Side-chain swaps in a minibinder against ribosome-binding factor A

The target was ribosome-binding factor A, with the sequence: MSIKTKRIASLLMEEISDILQNEVNDSDIRFVTITDCKVDADLTLAQVYCTVLDESKKDKCLHDLNEAKGFIKTELAKRKLEIRRIPDLRFIYDESIEYASRIEKIISEINE

The starting design was a 78-residue minibinder: ESPALRVIREARRLVEEMEREPGISERMRRFLKVLKLQLDQMERYELSREQVISILASKAERAGSPDLARFAEEAKRQ

This is the structural model for those sequences.
Amino acid sequence: MSIKTKRIASLLMEEISDILQNEVNDSDIRFVTITDCKVDADLTLAQVYCTVLDESKKDKCLHDLNEAKGFIKTELAKRKLEIRRIPDLRFIYDESIEYASRIEKIISEINE
Amino acid sequence: ESPALRVIREARRLVEEMEREPGISERMRRFLKVLKLQLDQMERYELSREQVISILASKAERAGSPDLARFAEEAKRQ
């Protein structure tokens, strides 16, 4: 990513985190942590990486978060951010911080 | 200061020490950055001491962090 797109990604990450914390009353979405954001130069898509505070609620949180994409885009638009457009949002679970993610995959393949 | 806030404050201190360790992996650095955000969430949502300890223990296991696991175990005994 360029310096400009990195700045936009950081802005989106900060604003989306604030929306989840302050504008959402859903009991599961509030426990989502935004870990990274990547955006293309045309601002058509933002890949928003996230994790959950409580792993036992991972699937529910991700489901609710994806169902809330339209609401989150609307809240972003209300903030009148200094960007050309609000990109579409794709929420992706962040596997990069887990120590055992590769090992768990190998074990799963063995136990098929 | 509540018992939950004390555990959170102590966990922040440990995270800052771990971030300063020479040779820290990029994966661990990212984990610690996220953990700081999650400590803020636990404080904001006023989780109990037991909830905080349980979450920290789970995250230590998933991240493969012996230091954080030891912290959570010691906090549980107090």

Binding was never measured, and all structures and outcomes described here were computational predictions.

The first design carried Leu47→Trp, in the loop between the binder's second and third helices, and was a better predicted binder than the start. Leucine had only grazed target Leu53, whereas tryptophan lay against target Arg30, Phe31 and Leu53. The broad indole ring probably covered a largely nonpolar patch that leucine could not span. The swap was kept.

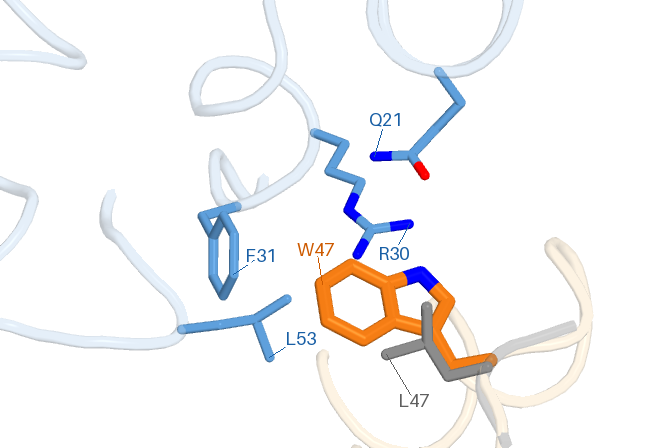
Leu47→Trp, with the old side chain in gray, the new one in orange, and target Gln21, Arg30, Phe31 and Leu53 in blue. Here and below, any dashes link polar atoms that lie close in one sampled model; the text counts only contacts that most of the models share.

Tyr45→Met in helix 2 and Ile55→Leu in helix 3 were added to the Trp47 design, and the modelled interaction got weaker. Tyr45 had rested against target Gln21, while methionine lay on target Arg30 and Phe31. Position 55 still met target Leu53, but binder Met42 and Lys59 lost their packing there. Either swap could have been responsible, and neither was kept.

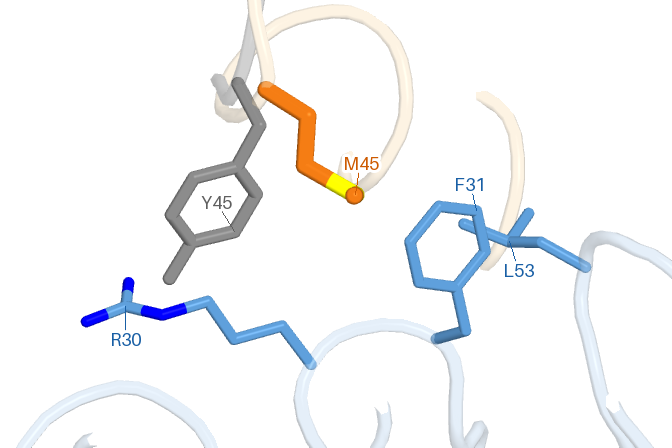
Tyr45→Met with target Arg30, Phe31 and Leu53.

With Tyr45→Trp alone, the design was expected to be a much weaker binder than the best design so far. Tryptophan retained the contact with target Gln21 and also reached target Leu20 and Arg30, but binder Gln38 lost its hydrogen bond to the backbone of target Val52. The larger ring may have disturbed the seating of helix 2, and tyrosine stayed.

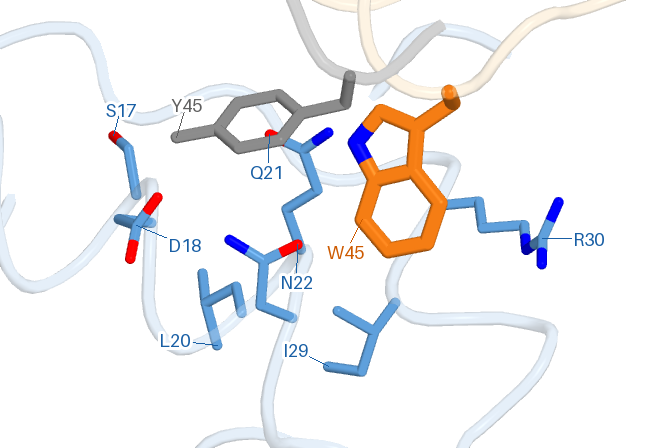
Tyr45→Trp among target residues including Leu20, Gln21 and Arg30.

Combining Lys33→Arg and Tyr45→Leu in helix 2 with Gln51→Glu and Ala57→Ser in helix 3 gave a poorer predicted binder, which was set aside. Like methionine, Leu45 left target Gln21 for Arg30 and Phe31, and binder Ile55 came away from target Leu53. Arg33 only brushed target Thr35, while Glu51 and Ser57 had no stable partner. The loss of tyrosine was a plausible cause, though it was not isolated.

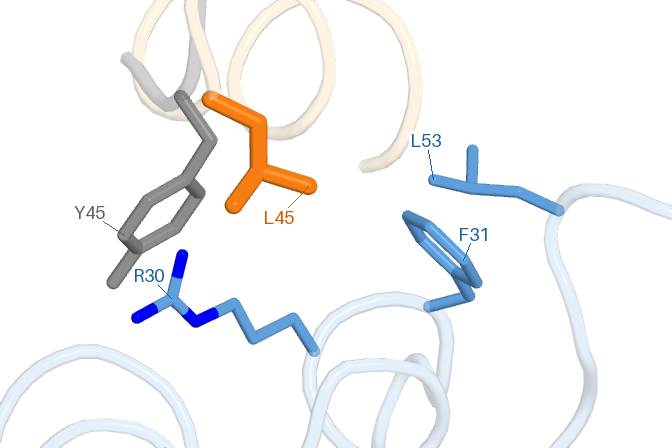
Tyr45→Leu beside target Arg30, Phe31 and Leu53.

After Glu10→Arg in helix 1 and Val34→Ile in helix 2, the modelled interaction got stronger. Position 10 made no lasting target contact in either form. Ile34 sat against target Ile97, as valine had, and binder Glu26 gained a contact with target Ala100. Isoleucine's extra carbon may have improved the hydrophobic fit, although the charge change could also have contributed. Both swaps were carried forward.

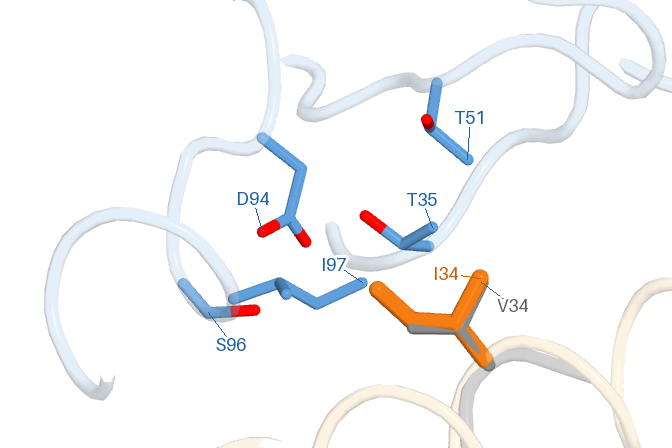
Val34→Ile with target Thr35, Thr51, Asp94, Ser96 and Ile97.

A design with Arg27→Lys, Arg30→Lys and Leu37→Ile in helix 2, plus Arg62→Ile in helix 3, was expected to be a weaker binder than the best design so far. The binder shifted, and its Lys30 formed a salt bridge with target Asp94. However, the backbone at binder positions 26 and 27 no longer hydrogen-bonded to target Glu104, nor did Gln38 to target Thr33. These losses may have outweighed the gains, and the swaps were dropped.

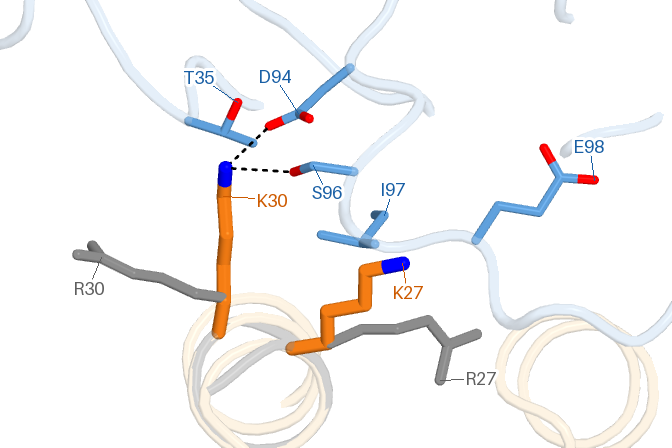
Arg27→Lys and Arg30→Lys with target Thr35, Asp94, Ser96, Ile97 and Glu98.

Glu26→Ile, Arg27→Met, Ile34→Tyr and Tyr45→Glu, all in helix 2, produced a far poorer predicted binder that was discarded. It could not be placed reliably on the target, so no new contacts could explain the result. In the best design so far, Ile34 touched target Ile97 and Tyr45 lay against target Asp18 and Gln21. Crowding at position 34 and charge repulsion at position 45 were therefore possibilities.

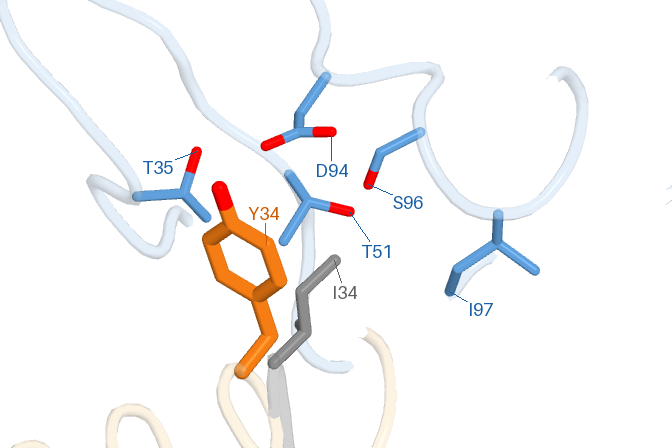
Ile34→Tyr overlaid on the earlier pose, near target Thr35, Thr51, Asp94, Ser96 and Ile97.

When Leu37→Val in helix 2 was paired with the loop reversion Trp47→Leu, the modelled interaction became much weaker. Tryptophan had covered target Arg30, Phe31 and Leu53 and hydrogen-bonded to target Gln21, but leucine reached only Phe31. The binder moved, with position 37 passing from target Thr35 to Thr33. The result agreed with the earlier benefit of the indole ring, and Leu37 and Trp47 were retained.

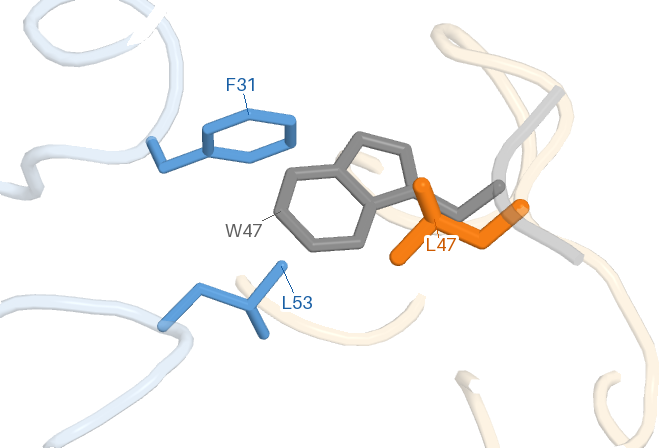
Trp47→Leu with target Phe31 and Leu53.

The next design combined Glu26→Tyr and Arg44→Ser in helix 2 with Ile55→Phe and Lys59→Arg in helix 3, and was a much poorer predicted binder. Tyr26 gave up the contacts with target Ala100 and Glu104. Ser44 hydrogen-bonded to target Gln21 in place of arginine's salt bridge to target Glu14. Both helix 3 positions still met target Leu53, hinting that the cost lay in helix 2. None of the swaps was adopted.

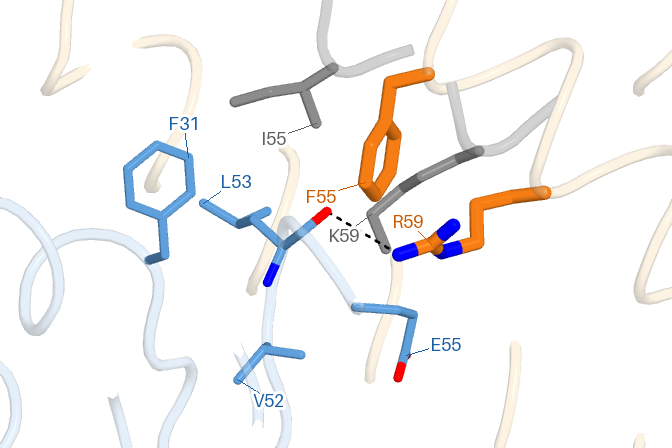
Lys59→Arg and Ile55→Phe with target Phe31, Val52, Leu53 and Glu55.

The neighboring helix 2 swaps Arg44→Asn and Tyr45→Arg made the modelled interaction far weaker and were not kept. Asparagine lost the salt bridge to target Glu14. Arg45 gave up tyrosine's contacts with target Asp18 and Gln21, including a hydrogen bond to the Asp18 backbone, and settled on target Phe31 close to target Arg30. Repulsion between the two arginines probably made this shifted arrangement less favorable.

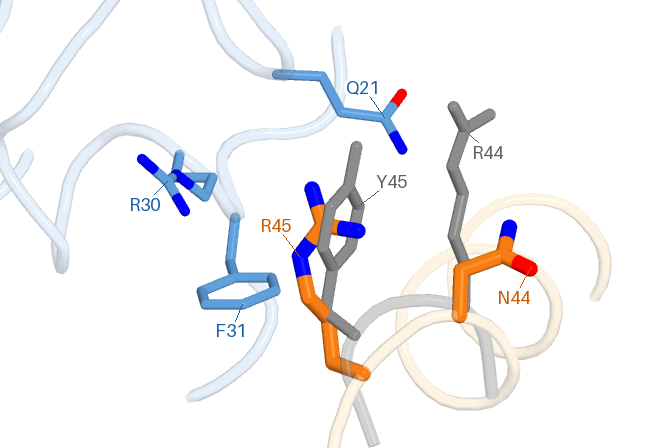
Tyr45→Arg and Arg44→Asn with target Gln21, Arg30 and Phe31.

Ser25→Tyr, in the loop before helix 2, was tried with Arg44→Lys, and the design was expected to be a much weaker binder. Neither new side chain held a target contact, so lysine preserved the charge without preserving the bridge to target Glu14. The backbone hydrogen bonds from binder Glu26 and Arg27 to target Glu104 also disappeared, perhaps disturbed by the bulky ring next to them. Both swaps were discarded.

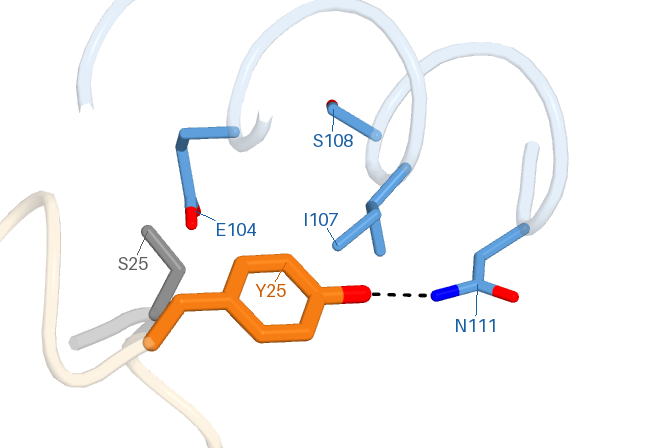
Ser25→Tyr with target Glu104, Ile107, Ser108 and Asn111.

On its own, Met28→His near the start of helix 2 yielded a far poorer predicted binder. Methionine had made no persistent target contact. Histidine leaned against target Glu104, while binder Glu26 and Arg27 lost their backbone hydrogen bonds to that residue. Methionine, which was retained, may have helped to position this end of the helix from within the binder.

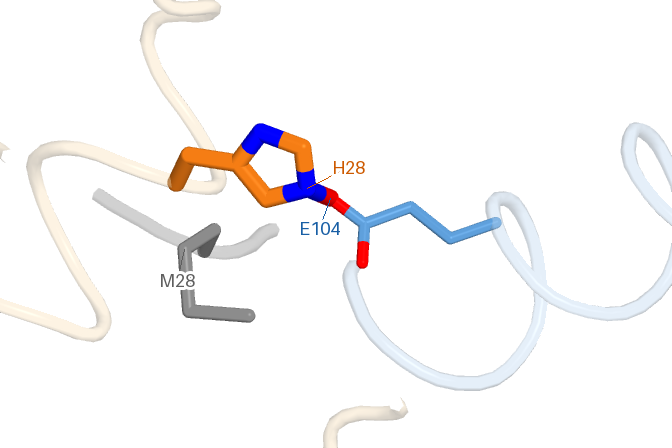
Met28→His beside target Glu104.

With Gly64→Lys, in the loop after helix 3, the modelled interaction got much weaker. Glycine had no regular partner on the target and the variant's placement was uncertain, so contacts did not explain the loss. Glycine permits backbone angles that are strained for other residues, and the turn may have depended on that freedom. It was left in place.

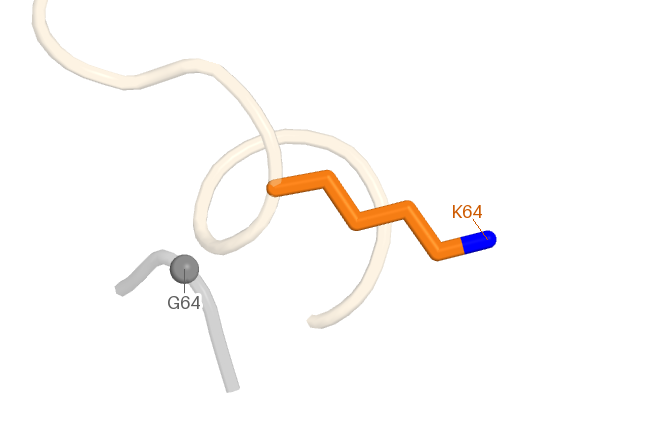
Gly64→Lys overlaid on the earlier pose, with no target residue near enough to draw.

Ile34→Leu in helix 2 gave a much poorer predicted binder and was not adopted. Leucine met target Thr33 and Thr51 instead of Ile97, and the repositioned binder lost contacts with target Ala100 and Glu104. Since the two side chains are equal in size and similarly hydrophobic, this single swap suggested that shape mattered, with branching next to the backbone suiting the site.

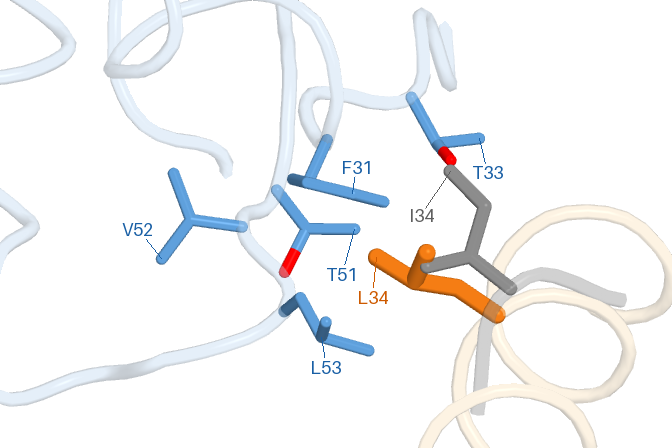
Ile34→Leu with target Phe31, Thr33, Thr51, Val52 and Leu53.

Another design joined Glu26→Leu in helix 2, Ser48→Thr in the following loop, and Gln51→Glu and Ala63→Met in helix 3. It was expected to be a stronger binder and became the best design so far. Leu26 kept the backbone hydrogen bond to target Glu104 and rested against that residue, plausibly relieving repulsion between two glutamates. Glu51 formed a salt bridge with target Arg30, which it had not done in the Leu45 design. Thr48 and Met63 made no consistent target contact. Elsewhere, binder Arg30 engaged target Asp94 and Ser96, and Ile55 reached target Phe31. The gain could not be assigned to any one swap.

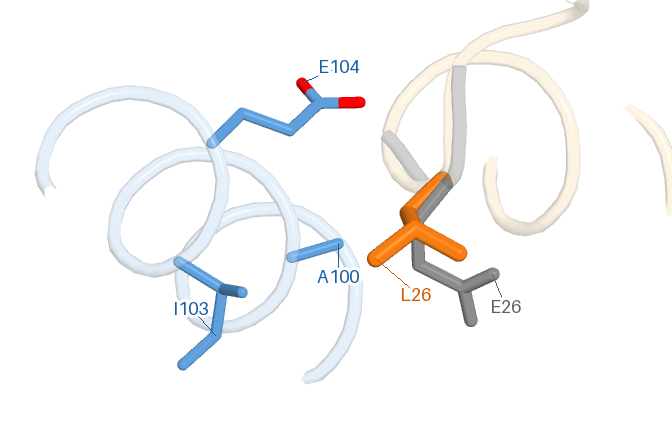
Glu26→Leu with target Ala100, Ile103 and Glu104.

On this new background, Leu26→Lys and Gln38→Arg in helix 2 made the modelled interaction far weaker. No dependable binding arrangement emerged, leaving only the old contacts to interpret. Gln38 had fitted against target Thr33 and Leu53 while hydrogen-bonding to Thr33 and the backbone of target Val52. A longer, charged arginine probably suited that site poorly, although Lys26 may have shared the cost. Neither swap was kept.

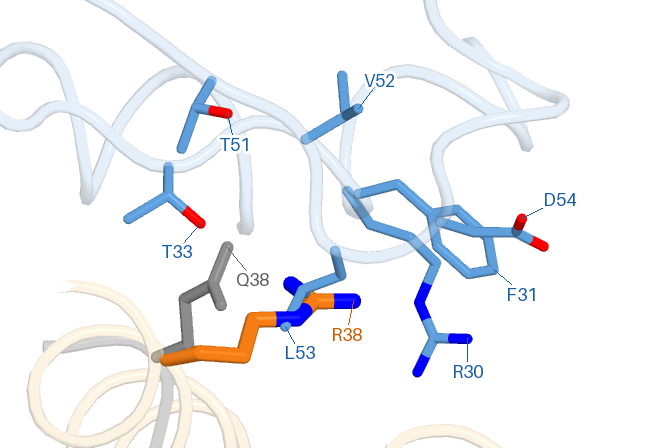
Gln38→Arg overlaid on the earlier pose, with target residues including Thr33, Val52 and Leu53.

The reversion Ile34→Val, together with the loop swap Trp47→Met, gave a much poorer predicted binder than the best design so far. Valine touched target Thr35 rather than Ile97. Methionine kept the contact with target Phe31 but not those with Arg30 and Leu53, and binder Tyr45 parted from target Asp18. The smaller side chains seemed to leave both patches less well covered, and the design was dropped.

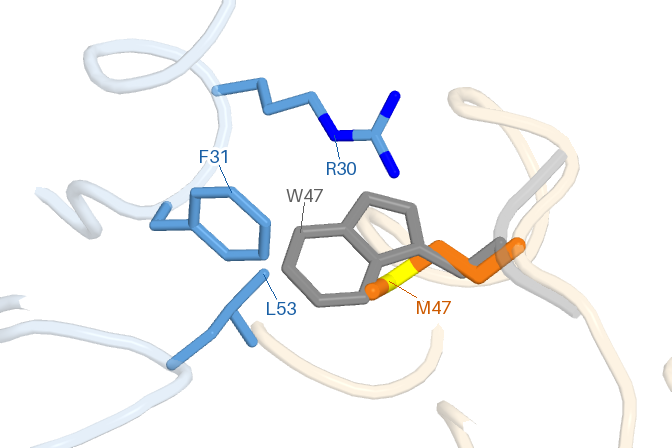
Trp47→Met with target Arg30, Phe31 and Leu53.

A design carrying the loop swaps Ser25→Tyr and Trp47→Ile was expected to be a far weaker binder and was set aside. Tyr25 lay against target Glu104, which serine had only skimmed, but Ile47 held none of tryptophan's contacts. Binder Glu51 also lost its salt bridge to target Arg30. As with leucine and methionine, hydrophobicity without a broad ring appeared insufficient at position 47.

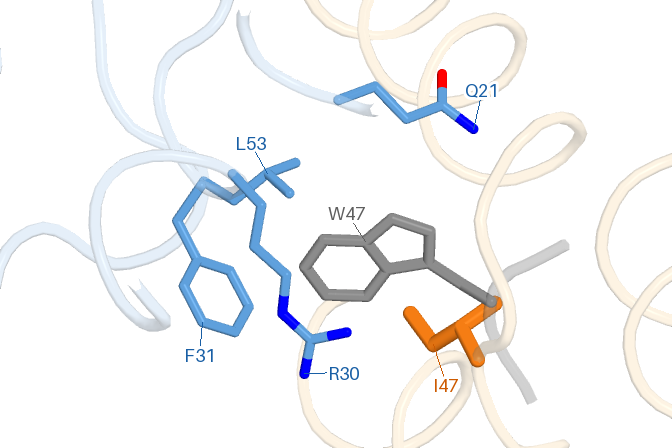
Trp47→Ile with target Gln21, Arg30, Phe31 and Leu53.

The best design overall carried Glu10→Arg, Glu26→Leu, Val34→Ile, Leu47→Trp, Ser48→Thr, Gln51→Glu and Ala63→Met. It was a far better predicted binder than the start, and its interface was modelled with confidence.

Its sequence was: ESPALRVIRRARRLVEEMEREPGISLRMRRFLKILKLQLDQMERYEWTREEVISILASKAERMGSPDLARFAEEAKRQ

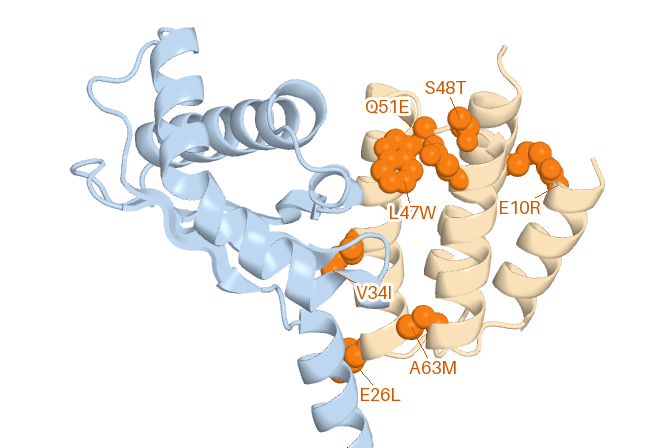
The final complex, with the target in pale blue, the binder in pale orange and the side chains that differ from the start as orange spheres.

Taken together, the predictions favored a binder that covered two nonpolar patches with side chains of particular shapes. One was target Phe31 and Leu53, beside Arg30, which suited a large aromatic at binder position 47, with Met42 and Ile55 alongside. Tryptophan there was the only improvement traced to a single swap. The other was target Ile97, which suited the β-branched isoleucine at position 34.

Polar contacts completed the favored interface. Binder Gln38 and Gln41 offered neutral amides to target Thr33 and the nearby backbone, and Tyr45 supplied both packing and a hydrogen bond in the region of target Asp18 and Gln21. The backbone of binder residues 26 and 27 held target Glu104. Binder Arg30, Glu51 and Arg62 met opposite charges on target Asp94, Arg30 and Glu55, respectively, although the Asp94 bridge also appeared in many poorer predicted binders. Leu26 and Glu51 were supported only as part of a group.

The predictions argued most directly against tryptophan at binder position 45, leucine at 34, histidine at 28 and lysine at 64, the latter two replacing residues that had no stable target contact. With less certainty, because the swaps came in combinations, they also disfavored shrinking Trp47, putting arginine at position 38, replacing Arg44, or exchanging Tyr45 for an aliphatic or charged side chain.